Our target was a polymerase beta nucleotidyltransferase domain-containing protein from Aquificales.

Here is the target sequence: MRLYDFEKKALKRIFEDFDGEIYIFGSRLKNDKKGGDIDIILKPKKKLFLKDILKIQAKYFLLTDTNIDIIQYDENNPFIKEVMKNAKKLDLSSL

And here is the nanobody we started from: QVQLVESGGGLVQAGGSLRLSCAASGRTSGIYAMGWFRQAQGKEREFVATIRRSSGNTYYTNSVKGRFTISRDDATNTVYLQMNSLKPEDTAIYYCAAAVYGSDDAYGNFGTKIYWGQGTQVTVSS

Every structure and outcome that follows was predicted by a model, and none was tested at the bench.

## Step 1: T50M/F110Y

We began with T50M/F110Y, numbering straight along each chain, and per the model the pair probably boosted affinity for the target. The starting nanobody could not be placed reliably, but this one could. Its Met50, in CDR2, rested against the target's Phe79. Its Tyr110, in CDR3, nestled among the target's Phe49, Leu50, Ile53 and Gln72, with backbone hydrogen bonds to Leu48 and Gln72.

Methionine is longer and greasier than threonine, which plausibly suited an aromatic neighbour, though the credit belonged to the pair. This design became the reference, the one that later substitutions were made on and compared with.

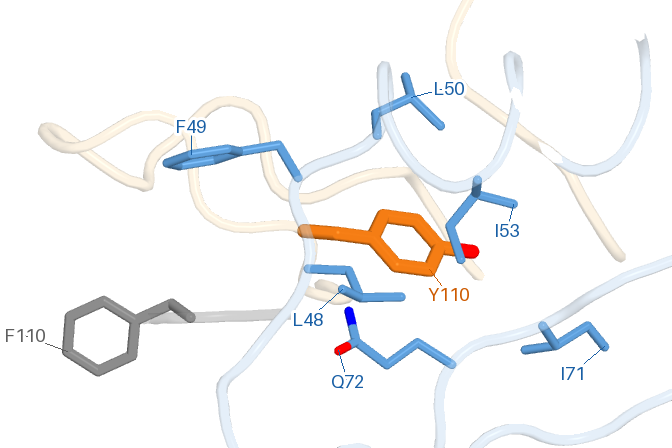
F110Y among target Leu48, Phe49, Leu50, Ile53 and Gln72 (blue), with the old side chain gray, the new one orange, and the old binder laid onto the new pose. Dashes in these pictures mark polar contacts in a single prediction; the text counts only contacts that most of the models share.

## Step 2: G35Y/Y107W

Against the target, G35Y/Y107W made for a far worse predicted binder. In the reference, Gly35 only grazed the target's Phe79, and Tyr107 only grazed the target's Phe49. You might read such light contacts as room to grow, yet with both residues enlarged the model found no convincing complex. Crowding was one possible cause, at either site.

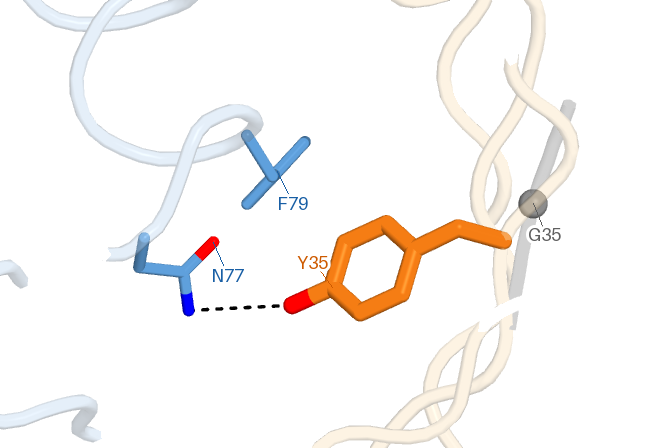
G35Y beside target Asn77 and Phe79.

## Step 3: M50T/A99L

From what the model said, M50T/A99L likely diminished binding a great deal. The binder's Met50 and Ala99 had both leaned on the target's Phe79, and afterwards no dependable arrangement remained. One side chain next to that ring shrank back to threonine while another grew, so we may have been seeing a gap, a clash, or both.

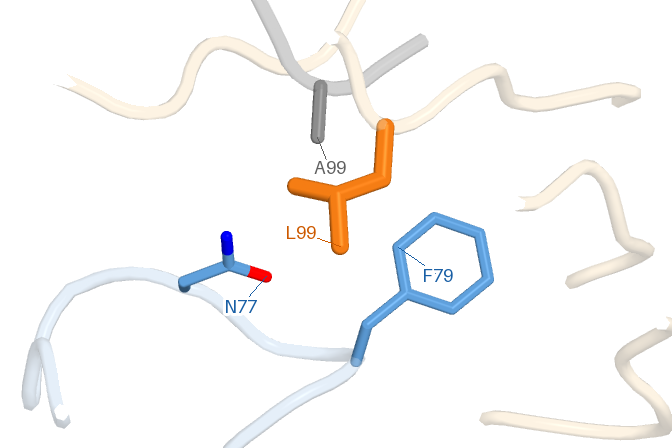
A99L with target Asn77 and Phe79.

## Step 4: A99Y/G108F

Per the model, A99Y/G108F probably lowered affinity sharply. Two tiny CDR3 residues became aromatic: Ala99, which had sat against the target's Phe79, and Gly108, which had brushed the target's Phe49. Again the nanobody could not be positioned with confidence. A tyrosine may not have fitted where a methyl group had, but the new phenylalanine could also have been responsible.

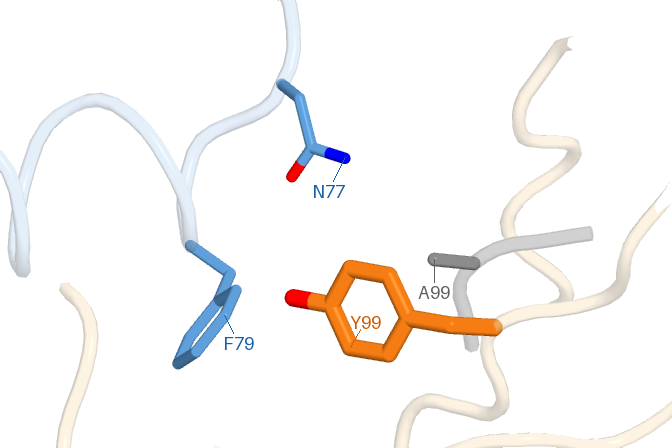
A99Y next to target Asn77 and Phe79.

## Step 5: T112P

T112P made for an essentially unchanged binder in the prediction, and it was not kept. The binder's Thr112 had made only faint contact with the target's Asp74 and Asn77, and proline found no consistent partner. Nearby, the backbone hydrogen bond between binder Tyr110 and target Leu48 disappeared. Apparently this reference did not depend much on those interactions.

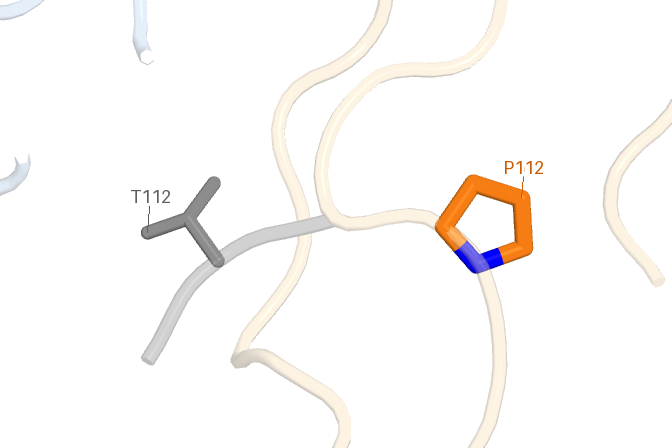
T112P with the old binder laid onto the new pose, and no target residue near enough to draw.

## Step 6: N109W

From what the model said, N109W likely had little effect on binding. In CDR3, Asn109 had skimmed the target's Leu48 and Phe49, whereas tryptophan lay against its Lys47 and Phe49. Elsewhere, binder Tyr59 reached target Val83, and binder Lys65 no longer sat close to the like charge of target Lys30. All of that sounded helpful, so the contacts did not explain the flat result. The reference stayed as it was.

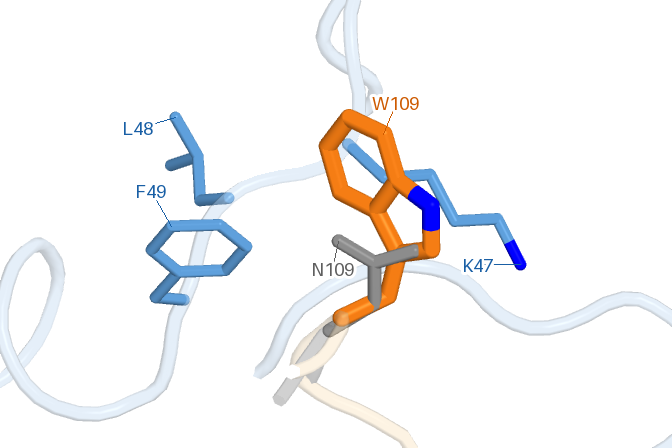
N109W alongside target Lys47, Leu48 and Phe49.

## Step 7: M50W/N109W

Per the model, M50W/N109W probably left affinity about where it was. The binder's Trp109 behaved as before, and its Trp50 covered the target's Ile71, Phe79 and Val83, where methionine had covered Phe79 alone. Binder Arg52 and Tyr59 also settled against target Asp69 and Val83, respectively. So position 50 seemed to have room for a bigger hydrophobic group without rewarding it, and neither substitution went forward.

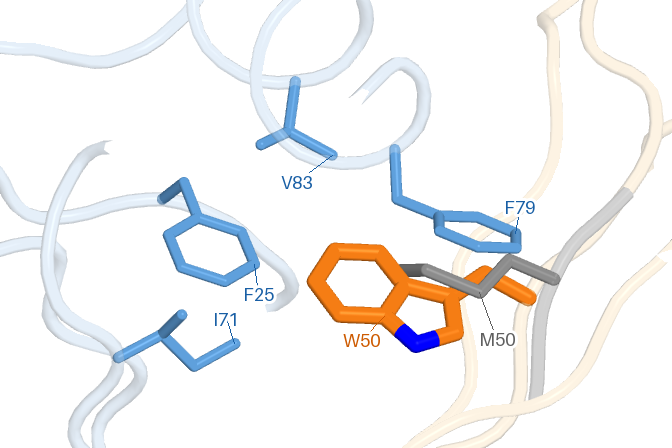
M50W amid target Phe25, Ile71, Phe79 and Val83.

## Step 8: T112Y

Against the target, T112Y made for a worse predicted binder. Threonine had lightly touched the target's Asp74 and Asn77, and with tyrosine the model lost confidence in the whole complex. Remember that proline had been tolerated here. That suggested the trouble lay in the bulk of the aromatic ring, more than in the loss of threonine.

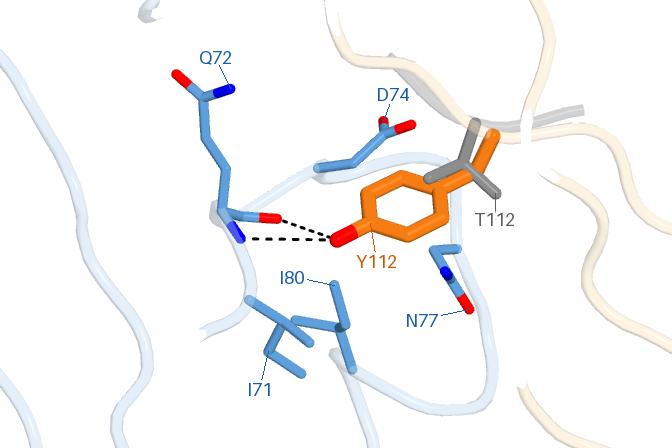
T112Y near target Ile71, Gln72, Asp74, Asn77 and Ile80.

## Step 9: Y32F/S55Y

From what the model said, Y32F/S55Y likely made no real difference to binding. In CDR1, position 32 gave up a hydrogen bond to the target's Asn77 and lay against its Ile71. In CDR2, position 55 gave up one to the target's Asp69 and lay against its Asp37. Meanwhile binder Thr112 picked up a hydrogen bond to target Asn77, and binder Ile114 met target Phe79. Gains and losses may simply have cancelled, and the pair was dropped.

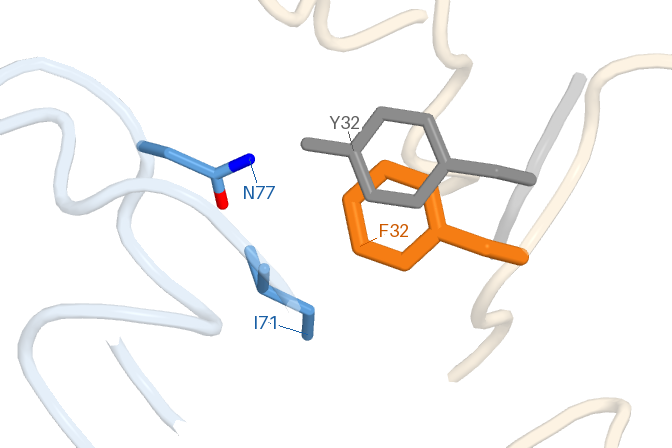
Y32F with target Ile71 and Asn77.

## Step 10: A33T

Per the model, A33T probably boosted affinity for the target. In CDR1, Ala33 had scarcely reached the target's Phe79, while threonine sat snugly against it. Binder Met50 also gained contact with target Val83, and binder Asn109 with target Phe49, although the backbone bond from binder Tyr110 to target Leu48 was lost.

A reasonable reading was that a slightly larger side chain filled a small gap beside the ring. Thr33 joined Met50 and Tyr110 in the new reference.

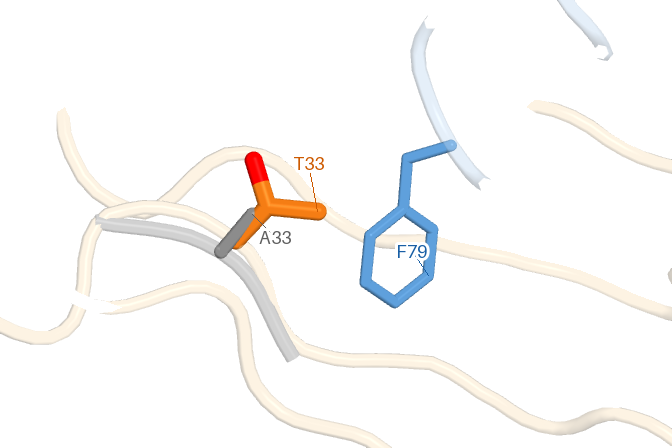
A33T beside target Phe79.

## Step 11: N57S/G108P

N57S/G108P made for a binder predicted to be about as good as the reference. Serine preserved the hydrogen bond that binder Asn57 had made to target Asp39. Binder Gly108 had just brushed target Phe49 and Leu50, and proline pressed against Phe49, but binder Asn109 stopped doing so. It looked like one neighbour taking over from another, and neither substitution was retained.

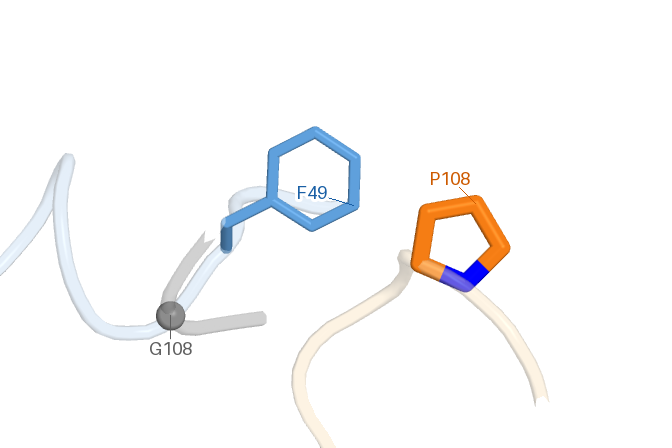
G108P by target Phe49, with the old binder laid onto the new pose.

## Step 12: Y32W/A98E

From what the model said, Y32W/A98E likely enhanced binding by a wide margin. The binder's Tyr32 had rested on the target's Ile71 and hydrogen-bonded to its Asn77. Tryptophan spread across a whole hydrophobic patch of the target: Phe25, Ile71, Phe79 and Ile80. Binder position 98 only grazed Phe79, whether as alanine or glutamate.

The surroundings shifted too. Binder Phe47 met target Phe79, and binder Tyr110 recovered its backbone bond to target Leu48. Binder Arg52 left target Ile71 and gained a salt bridge with target Asp39, while binder Ser55 and Asn57 lost their hydrogen bonds to the target's aspartates. The broad indole ring was the more tempting explanation, but neither substitution was tried alone. Both entered the reference.

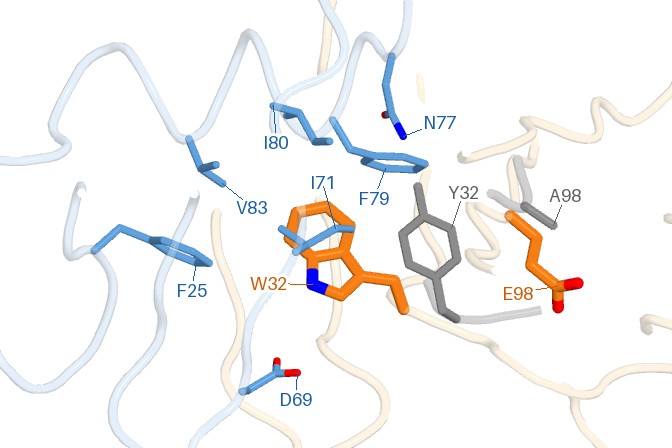
Y32W/A98E with target residues including Phe25, Ile71, Asn77, Phe79 and Ile80.

## Step 13: G35I/R52S

Per the model, G35I/R52S probably lowered affinity drastically. The binder's Arg52 had formed salt bridges with the target's Asp39 and Asp69, which a short, neutral serine could not replace. Isoleucine added bulk where binder Gly35 had been just within reach of target Phe79. No trustworthy complex emerged, and either substitution could have been the cause.

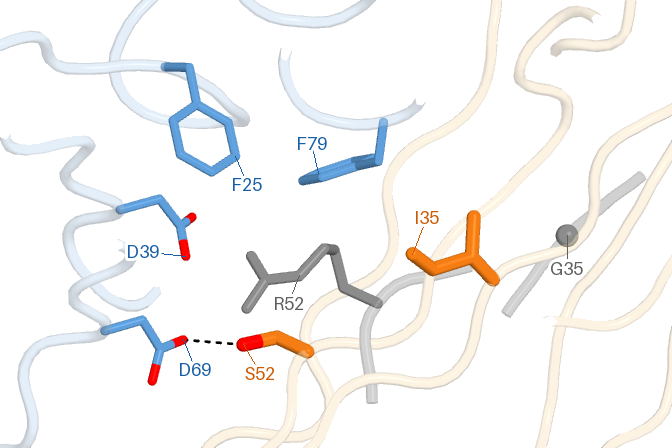
G35I/R52S with target Phe25, Asp39, Asp69 and Phe79.

## Step 14: N109L

Against the target, N109L made for a worse predicted binder. Leucine kept asparagine's contact with the target's Phe49 and added its Lys47. New hydrogen bonds ran from binder Trp32 and Tyr101 to target Asp69, and from binder Tyr110 to target Gln72. However, the backbone bond between binder Gly108 and target Leu50 broke.

Tryptophan had been tolerated here in an earlier reference, so size alone was an unlikely reason. Perhaps the seating of the loop mattered more than the added contacts.

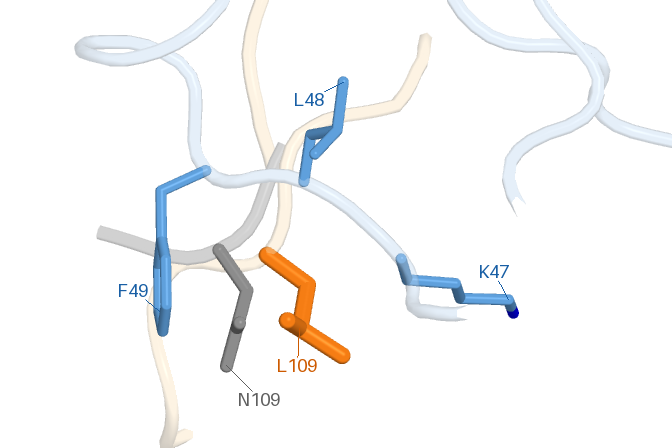
N109L next to target Lys47, Leu48 and Phe49.

## Step 15: T33R

From what the model said, T33R likely diminished binding severely. Where threonine had sat on the target's Phe79, arginine made salt bridges with its Asp39 and Asp69, and binder Arg52 gained one with target Asp37. But binder Trp32 came away from target Phe25, and binder Phe47 from target Phe79. Charged groups pay a price for leaving water, and the new ion pairs apparently could not make up for the lost hydrophobic fit.

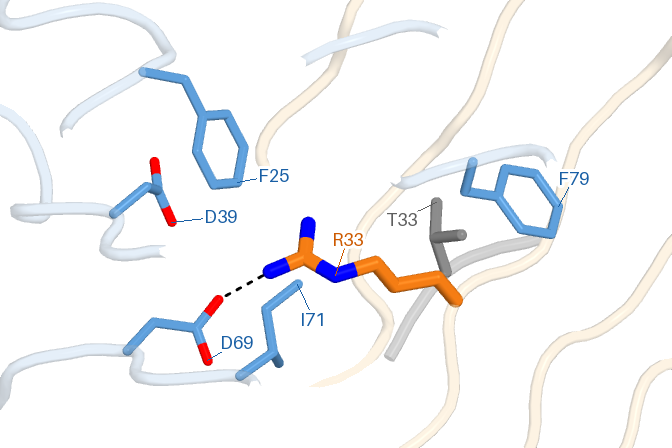
T33R among target Phe25, Asp39, Asp69, Ile71 and Phe79.

## Step 16: A99N

Per the model, A99N probably lowered affinity for the target. Asparagine stayed against the target's Phe79, as alanine had, and added a hydrogen bond to its Asn77. Binder Tyr101, Tyr110 and Ile114 gained interactions as well. Yet binder Phe47 lost target Phe79, and binder Gly108 lost its backbone bond to target Leu50. A larger residue may have nudged the interface out of register, which would also fit the pairs that put leucine or tyrosine here.

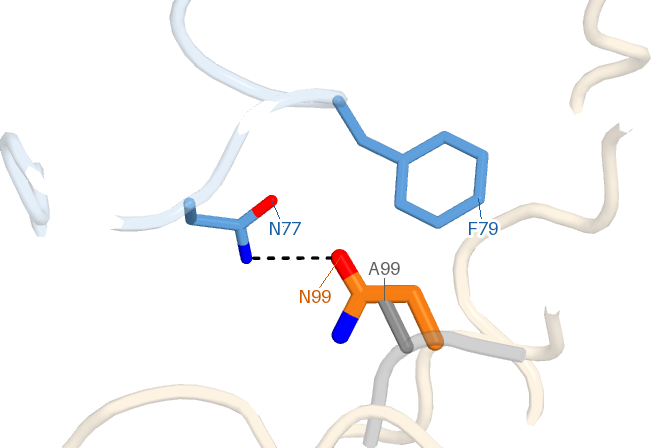
A99N beside target Asn77 and Phe79.

## Step 17: Y107D

Y107D made for a far worse predicted binder. Tyrosine and aspartate alike only skimmed the target's Phe49, so the local contact offered no explanation. Further away, binder Trp32 lost its hold on target Phe25, Ile71 and Phe79. Binder Arg52 and Tyr101 moved onto that isoleucine, and binder Asn57 regained its bond to target Asp39. Tyr107 may have supported the shape of CDR3, and through it the way the whole nanobody sat.

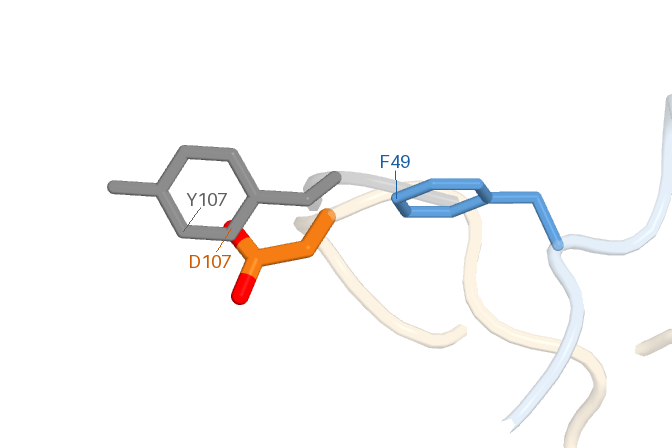
Y107D near target Phe49.

## The resulting design and its lessons

The best design overall was the reference from step 12, carrying Y32W/A33T/T50M/A98E/F110Y. It was predicted to bind far better than the starting nanobody, although the model was only moderately confident of the interface.

Here is its sequence: QVQLVESGGGLVQAGGSLRLSCAASGRTSGIWTMGWFRQAQGKEREFVAMIRRSSGNTYYTNSVKGRFTISRDDATNTVYLQMNSLKPEDTAIYYCAEAVYGSDDAYGNYGTKIYWGQGTQVTVSS

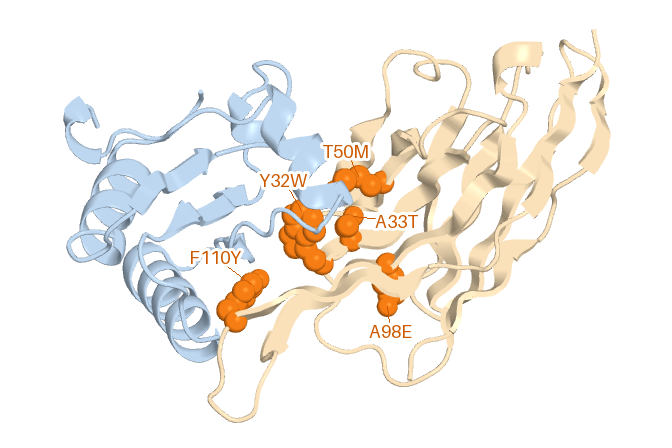
The whole final complex, with the target pale blue, the binder pale orange, and the side chains changed from the start as orange spheres.

So what did this target want? Above all, the predictions favored a close, largely nonpolar enclosure of its Phe79. The binder built one from Trp32, Thr33, Met50, Ala97 and Ala99, together with framework Phe37 and Phe47. The favored pattern was a broad aromatic at 32, a compact uncharged residue at 33, a hydrophobic one at 50 and a very small one at 99.

Around that core, the favored design kept a positive charge at binder position 52, facing target Asp39 and Asp69. Its CDR3 ran along target Lys47 to Leu50, held by a salt bridge from Asp104, backbone hydrogen bonds from Gly108 and Tyr110, and the ring of Tyr110.

On the binder, the predictions argued against arginine at 33, asparagine at 99, aspartate at 107, leucine at 109 and tyrosine at 112. Bulk at 35 and loss of Arg52 also looked risky, though both were seen only in paired substitutions. And the predictions did not favor extra hydrogen bonds or salt bridges when they came at the cost of the fit around the target's Phe79 or the backbone pairing of CDR3.